Nanobody changes against Methanocaldococcus VapC3, one variant at a time

The surface this nanobody covers is mostly helical, with a short strand and some loops at its edges. It mixes a greasy patch with polar and charged residues around it. The target is ribonuclease VapC3 from Methanocaldococcus (possibly one domain of it), a member of the VapC family of toxin ribonucleases. Every structure and binding effect below was computed, not measured, and would need an experiment to confirm it.

Target sequence: MDAVIDTSVIIEIFRGNKDTLYQICDYNCKITSITVFELYCGNLKENEMIMIDSLPKLNFDDKSSKIAGNIFKKLKKEGKIPSVKDLLIASIFY
Starting nanobody sequence: DVQLQESGGGLVQAGGSLRLSCAASGSLSNFFVLGWWRQAPGKEREFVARIIFLGSAKLADSVKGRFTISIDSAENTLALQMNRLKPEDTAVYYCFAAFTGGYWGQGTQVTVSS

In silico complex, binder last:
């Protein structure tokens, strides 16, 4: 069973939280390229970088970019202003 | 601190097999990432194979179908089975383990002659 884990979950793993690790243990965990970006905004140790590199990725790509643009236009027409991060993440899964 | 020690390297003819082992001073089940990297002379260290917590394995494209990574829980060792070896596989092979800290072994030389 696949699961996407977010930045806060990864940070708890970096801190050595084994309860978090065991809670996700039955899943094929993946992270988005947006999460990779968020983690690299911080100061990463070598082991943390290797751990990030070891996780399977769901990338924001050309297809995701087009989906994100279309969702933005739809929400703007409805008078809504989405968080850019939430929009990009949502477009990966659409 | 965790100590990692590789063994099983050596000289082998192309087409042959070797099995590398990595022994750890602490339980291997304590790590999020376990794996093998290698470094050929004049090249950067490159990924070979890894297991993330609970058994999800990945191998580099260059070794898929030829190498297998596994954990022997009874012996507390990480293993790399290397089959159909090529001269291009010649390198020092390093064991790596990471969670809150990261640990490298000393390396074991694998030399594949043509």
């Amino acid at each position: 069973m696949d699961a996407v884990i977010d930045t806060s979950v990864i940070i708890e793993i970096f801190r050595g939280n084994k309860d978090t690790l065991y809670q996700i243990c039955d899943y094929n965990c993946k992270i988005t390229s947006i999460t990779v970006f968020e983690l690299y905004c911080g100061n990463l140790k070598e082991n943390e970088m290797i751990m990030i590199d070891s996780l399977p990725k769901l990338n924001f790509d050309d297809k995701s970019s087009k989906i994100a643009g279309n969702i933005f236009k739809k929400l703007k027409k409805e008078g809504k202003i989405p968080s850019v991060k939430d929009l990009l993440i949502a477009s990966i899964f659409y | 601190d965790v100590q990692l020690q590789e063994s099983g390297g050596g000289l082998v003819q192309a087409g042959g097999s070797l099995r590398l082992s990595c022994a750890a001073s602490g339980s291997l089940s304590n790590f999020f990432v376990l794996g093998w990297w290698r470094q050929a002379p004049g090249k950067e260290r490159e990924f070979v194979a890894r297991i993330i917590f609970l058994g999800s394995a990945k191998l580099a494209d260059s070794v898929k179908g030829r190498f297998t990574i596994s954990i022997d829980s009874a012996e507390n060792t990480l293993a790399l089975q290397m089959n159909r070896l090529k001269p291009e596989d010649t390198a020092v092979y390093y064991c790596f383990a990471a969670f809150t800290g990261g640990y490298w072994g000393q390396g074991t030389q694998v030399t594949v002659s043509s």

Numbering runs straight along each chain, so it won't match the usual antibody schemes. On the target, I13, L21, I50, M51 and L55 supplied much of the greasy patch, K18 a positive charge, and C25 to N28 a more polar edge. In the starting binder, F32 (CDR1) and F99 (CDR3) covered the greasy patch, N30 (CDR1) hydrogen-bonded to target K18, and F53 (CDR2) lay against L21, Y22 and C25. R50 (CDR2) held the backbone of S54, while the backbones of F99 and T100 (CDR3) bonded to the N47 region. Each variant below is compared with the running best at that point.

1. Relative to the running best, G102L, near the end of CDR3, was predicted to make the nanobody a poorer binder of the target. The original glycine made only slight contact with target N47. The leucine could not be placed with confidence, so the contacts don't explain the result. One possibility is that a bulky greasy side chain suited this partly polar spot poorly. The starting design remained the running best.

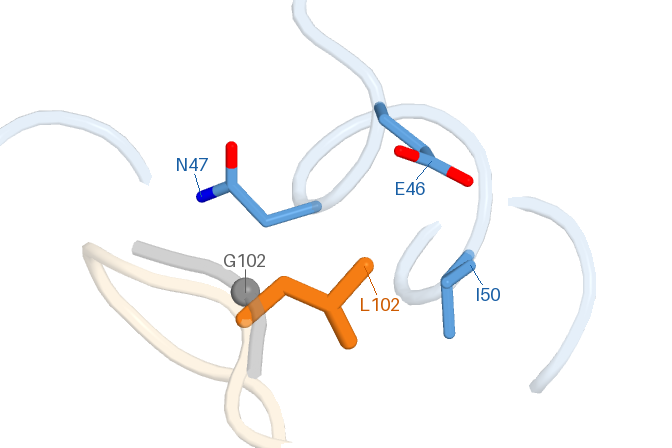
Close-up of G102L, with the old side chain in gray, the new one in orange and target residues E46, N47 and I50 in blue. In every panel, a dashed line is a polar contact in that particular model; the text follows the consensus of the predictions, so the two can differ.

2. Variant N30D, in CDR1, scored against the target: a predicted gain in affinity. N30 had hydrogen-bonded to target K18, and D30 formed a salt bridge with the same lysine. The likely reason is charge: aspartate is negative and lysine positive, whereas asparagine is neutral. F53 lost its contact with C25 along the way. N30D was carried forward.

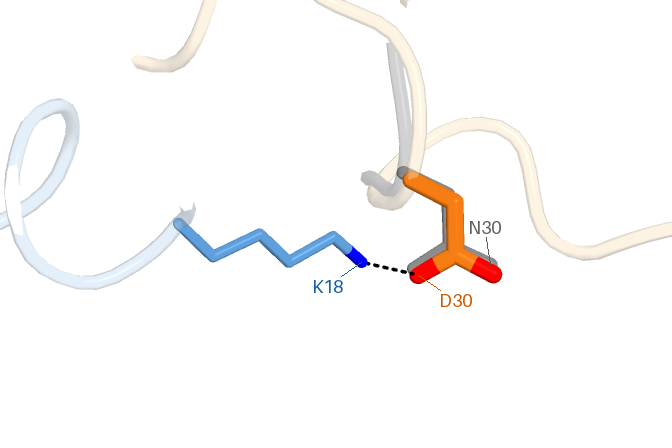
Close-up of N30D beside target residue K18.

3. Our model estimated that A98V, in CDR3, diminished binding. A98 had rested against target M51. The valine's position was not confidently predicted, so its new contacts can't be read. Valine is bulkier than alanine, and the extra size may have been hard to fit here, but that is only a guess. The running best kept A98.

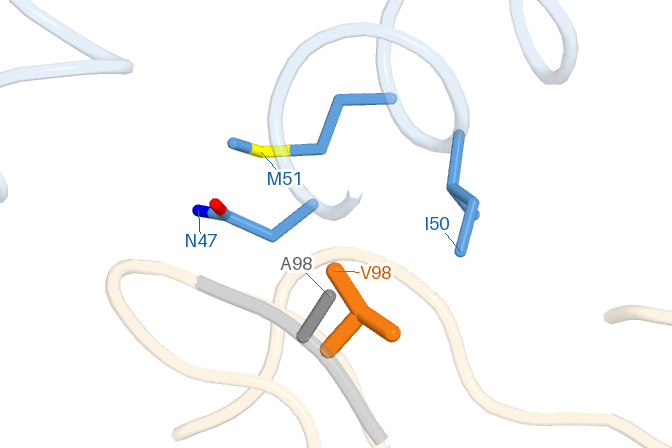
Close-up of A98V, with target residues N47, I50 and M51.

4. For variant K58Q, late in CDR2, the predicted affinity change was a gain. K58 had no steady contact with the target, while the Q58 side chain hydrogen-bonded to the backbone of S54. R50, which had been bonded to that backbone, shifted to the backbone of neighboring D53. A plausible reason is that the neutral, polar glutamine added a hydrogen bond where the lysine had offered nothing lasting. K58Q joined the running best.

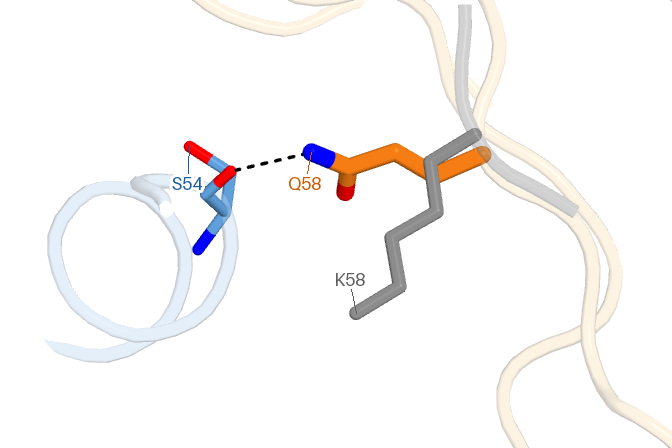
Close-up of K58Q beside target residue S54.

5. Swapping in L54V (CDR2) and A98L (CDR3) together was predicted to leave the nanobody a much weaker binder of the target. Beforehand, L54 touched C25 and A98 touched N47. Neither new side chain was placed with confidence, so the contacts can't say why. Valine is shorter than leucine and may have reached C25 less well, but this pair alone can't show which change did the damage. Neither was kept.

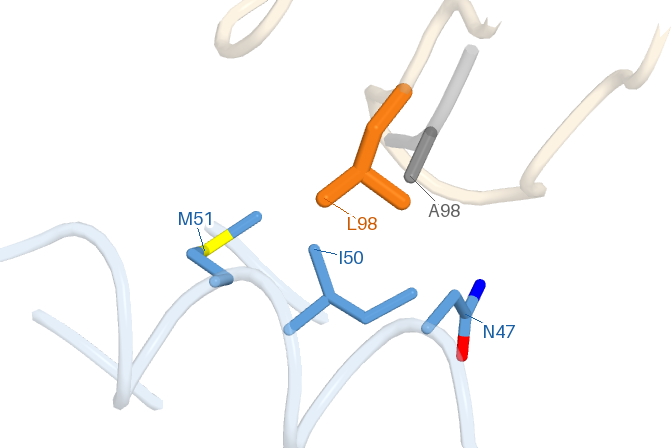
Close-up of A98L, with target residues N47, I50 and M51.

6. Mutant F53L plus G55R, both in CDR2: predicted target binding was enhanced. F53 had lain against L21 and Y22, and L53 settled against L21, I24 and C25. G55 had no steady contact, whereas the R55 side chain hydrogen-bonded to N28 and to the backbones of C25 and Y27, and also lay along C25, D26 and Y27. D30 gained a hydrogen bond to Y22, and V33 lost M51. Arginine's long, polar, charged side chain probably suited this polar edge, but the two changes came together and their shares can't be separated. Both were carried forward.

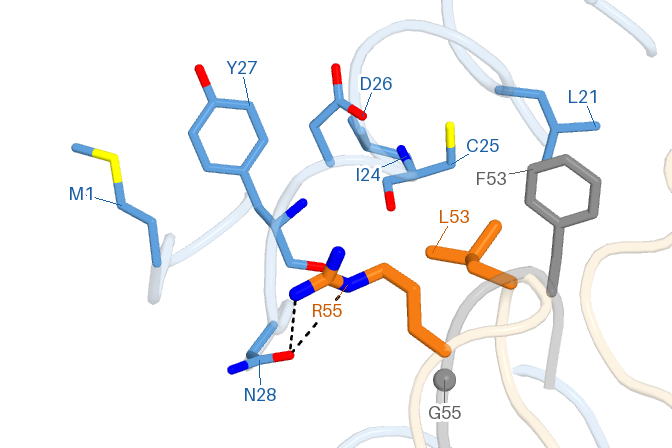
Close-up of F53L and G55R, with target residues M1, L21, I24, C25, D26, Y27 and N28.

7. Relative to the running best, G102D in CDR3 was predicted to make the nanobody a far poorer binder of the target. The glycine had only grazed N47, and D102 hydrogen-bonded to it, so on that contact alone it looked like an improvement. Elsewhere, though, F32 lost L21 and L55 and W37 lost I50, while F32 picked up F14. The likely reason is that one polar bond did not repay the lost greasy contact. G102 stayed.

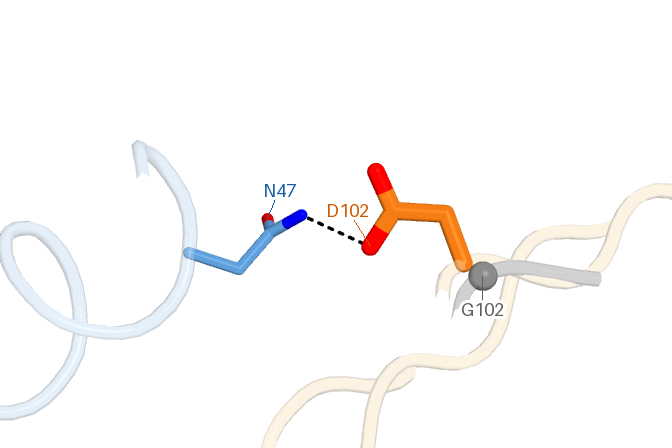
Close-up of G102D, the old binder laid onto the new pose, with target residue N47.

8. Variant F32I (CDR1) with F96V (CDR3), scored against the target: a predicted loss in affinity. F32 had covered I13, L21, M51 and L55, but I32 kept only L21 and M51. F96 had touched N47 and I50, and V96 kept just a light contact with I50. V33 gained I50 and M51, while D30 lost its bond to Y22. Both replacements are smaller and lack an aromatic ring, which probably cost greasy coverage, though the pair doesn't show which mattered more. The running best was unchanged.

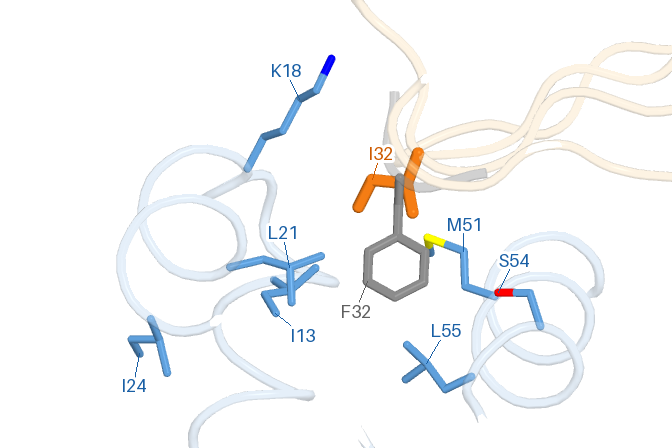
Close-up of F32I, with target residues I13, K18, L21, I24, M51, S54 and L55.

9. Our model estimated that I52V, in CDR2, boosted binding. Both side chains lay against S54, so the direct contact did not explain the gain. Nearby, V33 regained M51, and L53 exchanged L21 for C29. Valine is slightly smaller than isoleucine, which may have eased the fit around it. I52V was carried forward.

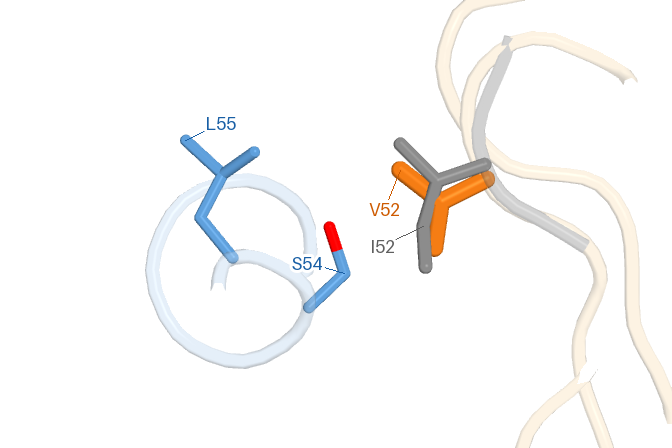
Close-up of I52V, with target residues S54 and L55.

10. For variant S56N (CDR2) with G101D and G102T (both CDR3), the predicted affinity change was a gain. N56 brushed P56 of the target, where S56 had made no steady contact. D101 kept the light touch on N47 that G101 had, and T102 lightly met E46, N47 and I50. Some contacts went: W37 from I50, F96 from N47, and R55's bond to the C25 backbone. These shifts don't explain the gain, and none of the three changes can be credited alone. All three entered the running best.

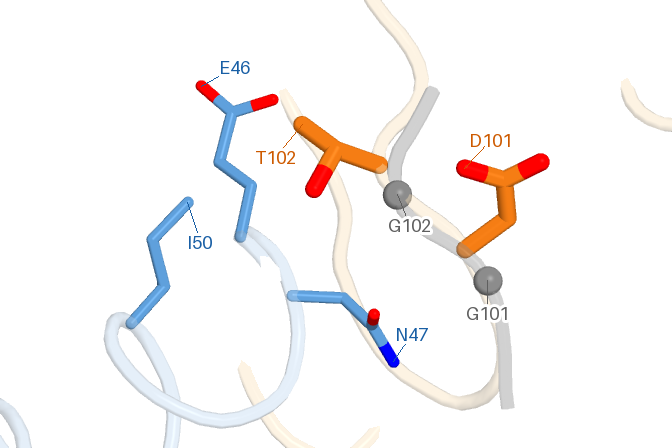
Close-up of G102T and G101D, with target residues E46, N47 and I50.

11. Swapping in F32V, in CDR1, was predicted to leave the nanobody a much weaker binder of the target. F32 had spanned I13, L21, M51 and L55, and V32 held only M51. L53 and R55 both lost C25 as well. The inference is simple: valine is too small to cover the greasy patch that a phenylalanine ring can. F32 stayed.

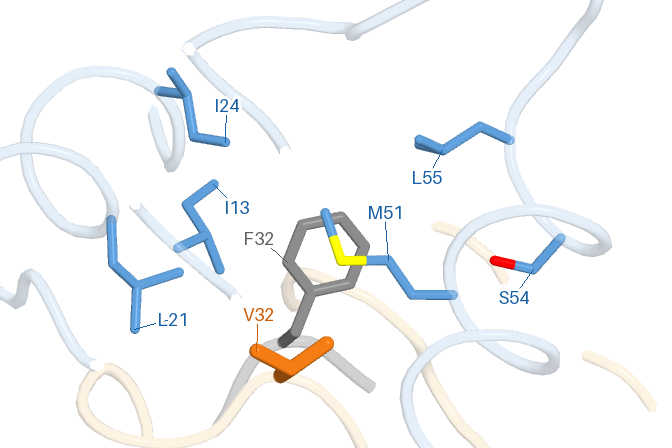
Close-up of F32V, with target residues I13, L21, I24, M51, S54 and L55.

12. Mutant F31Y and F32V (CDR1) with T102V (CDR3): predicted target binding was diminished. Y31 touched L21 as lightly as F31 had. V32 again kept only M51, while V102 made firmer contact with E46, N47 and I50 than T102 did. The F32V change by itself had been predicted to do worse still, so the other two may have offset part of its cost, but which one did so is unknown. The running best stood.

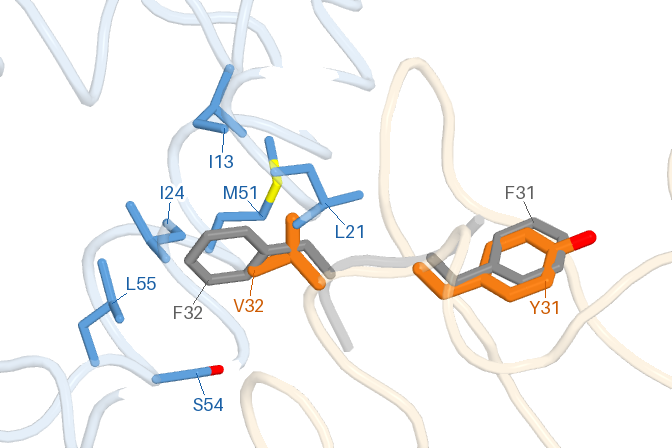
Close-up of F32V and F31Y, with target residues I13, L21, I24, M51, S54 and L55.

13. Relative to the running best, A98L in CDR3 was predicted to make the nanobody a roughly equivalent binder of the target. A98 had only grazed I50, whereas L98 lay against N47, I50 and M51. In exchange, V33 lost M51 and R55 lost C25, although L54 gained C25. The larger greasy side chain probably gained about as much as it displaced. With no clear gain, A98 was retained. The result also hints that L54V contributed to the earlier poor pair, though the background had changed since then.

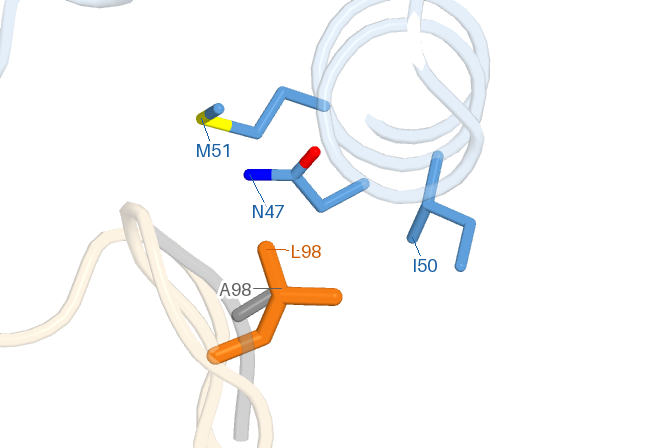
Close-up of A98L, with target residues N47, I50 and M51.

14. Variant D30K, in CDR1, scored against the target: a large predicted loss in affinity. D30 had a salt bridge to K18 and a hydrogen bond to Y22, and K30 had no steady contact at all. Two positive lysines repel, which is the likely reason. T102 gained a bond to the N47 backbone, but L53 lost C25 and C29. D30 stayed.

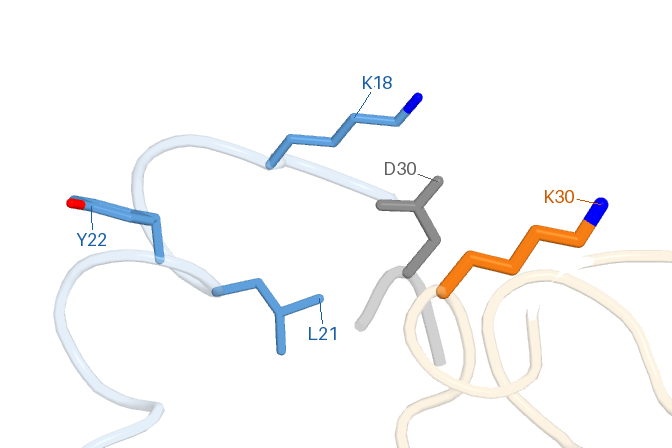
Close-up of D30K, with target residues K18, L21 and Y22.

15. Our model estimated that F31A, in CDR1, strongly diminished binding. Both F31 and A31 touched L21 only lightly, and no other contact change stood out, so the contacts don't explain the size of the drop. Perhaps the large aromatic ring helped support the loop from within the binder. F31 was kept.

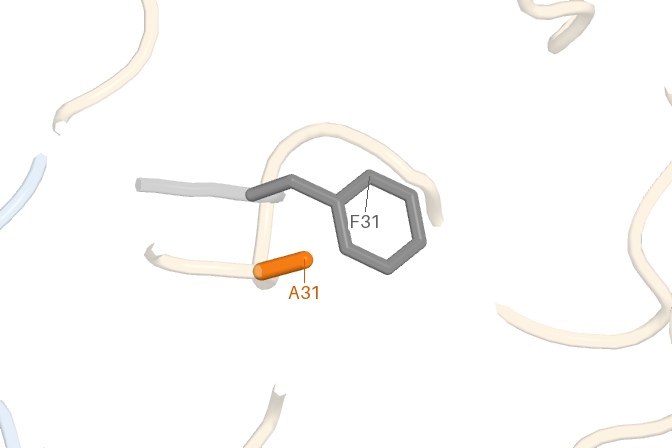
Close-up of F31A, where no target residue is close enough to be drawn.

16. For variant F31Y (CDR1) with F99K (CDR3), the predicted affinity change was a large loss. F99 had lain against I13, G16 and L21, and K99 kept only the backbone hydrogen bond to N47. Y31 touched L21 as lightly as before. Putting a charged chain where a greasy ring had been is the probable cause, though F31Y came with it and can't be ruled out. Neither was adopted.

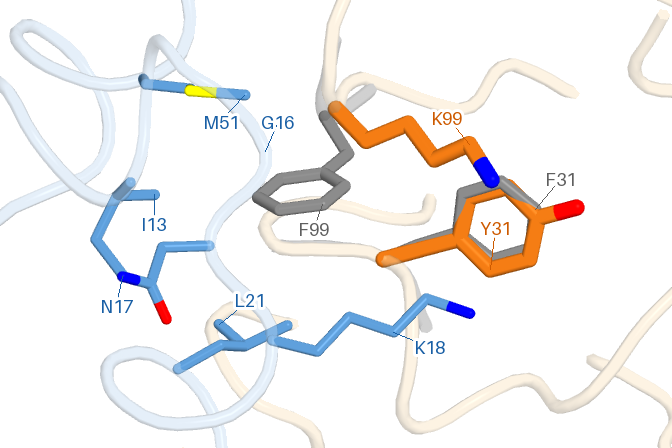
Close-up of F99K and F31Y, with target residues I13, G16, N17, K18, L21 and M51.

17. Swapping in D30W, in CDR1, was predicted to leave the nanobody a much weaker binder of the target. W30 only skimmed K18, and the salt bridge and the bond to Y22 were gone. R55 also lost contact with C25 and Y27. Tryptophan is large but uncharged, so it probably could not replace aspartate's attraction to the lysine. D30 remained.

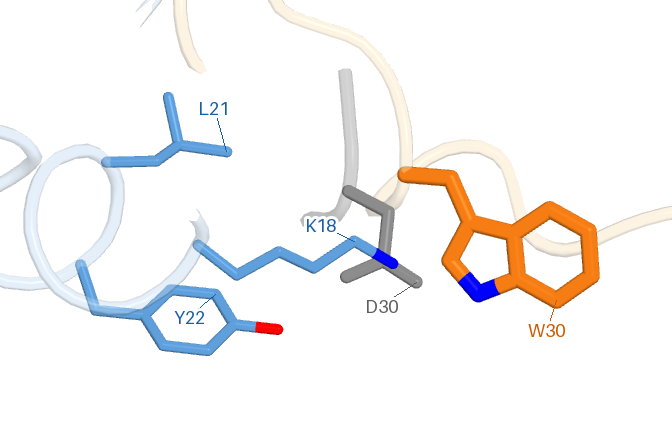
Close-up of D30W, with target residues K18, L21 and Y22.

18. Mutant T100N, in CDR3: predicted target binding was diminished. The backbone of T100 had hydrogen-bonded to N47, while N100 made only light contact with G16 and N47. R55 lost C25 and its bond to the Y27 backbone. Losing the backbone bond probably mattered, though why this side chain would disturb it isn't clear. T100 stayed.

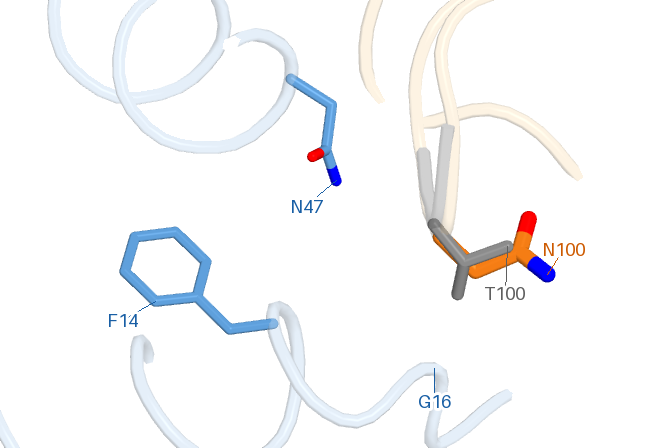
Close-up of T100N, with target residues F14, G16 and N47.

19. Relative to the running best, V52I in CDR2 was predicted to make the nanobody a poorer binder of the target. This reversed the earlier I52V change, and the two predictions agreed. Both side chains met S54, but V33 lost M51 with isoleucine in place. The slightly larger side chain may have fitted less well. V52 was retained.

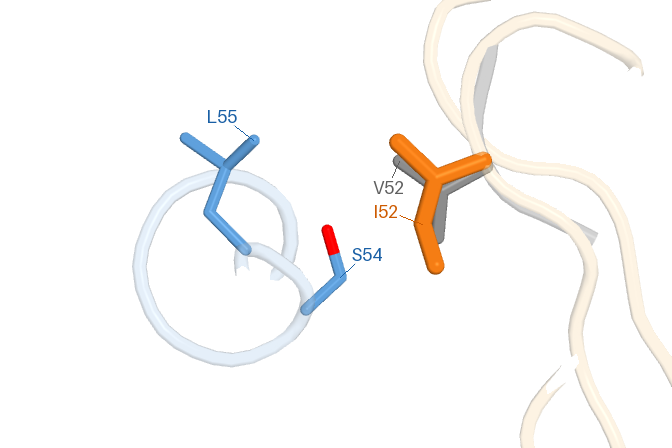
Close-up of V52I, with target residues S54 and L55.

The overall best was therefore the design reached with S56N, G101D and G102T, which also carried N30D, K58Q, F53L, G55R and I52V. It was predicted to bind far better than the starting nanobody, with a confidently modelled interface.

Final nanobody sequence: DVQLQESGGGLVQAGGSLRLSCAASGSLSDFFVLGWWRQAPGKEREFVARIVLLRNAQLADSVKGRFTISIDSAENTLALQMNRLKPEDTAVYYCFAAFTDTYWGQGTQVTVSS

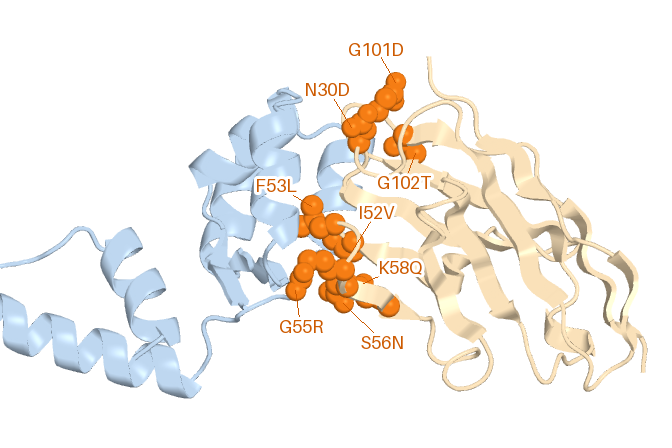
The whole final complex, with the target in pale blue, the binder in pale orange and the side chains that differ from the start as orange spheres.

So what does this target want? The predictions favor a negative side chain at position 30, facing target K18: aspartate beat asparagine, and lysine and tryptophan both fell far behind. They favor a large aromatic at 32 to cover I13, L21, M51 and L55, since valine there lost heavily on its own. F99 appears to do similar work on I13, G16 and L21, and a charge there looks unwise, though lysine was only tried alongside F31Y. F31 is worth keeping too, even though its contacts don't show why.

In CDR2, the predictions favor valine over isoleucine at 52 and a neutral hydrogen-bonder, glutamine, at 58 to reach the S54 backbone. Leucine at 53 with arginine at 55 worked as a pair along the C25 to N28 edge, the arginine supplying most of the new polar contacts. At 100, keep threonine, and with it the backbone bond to N47.

Around 98 and 102, be cautious. Valine at 98 was predicted to hurt and leucine gave no clear gain, so small alanine is a sensible default. At 102, leucine and aspartate both lost, and threonine was favored only alongside N56 and D101, so that trio is best treated as a set. Above all, avoid trading greasy coverage of the central patch for a single new polar contact.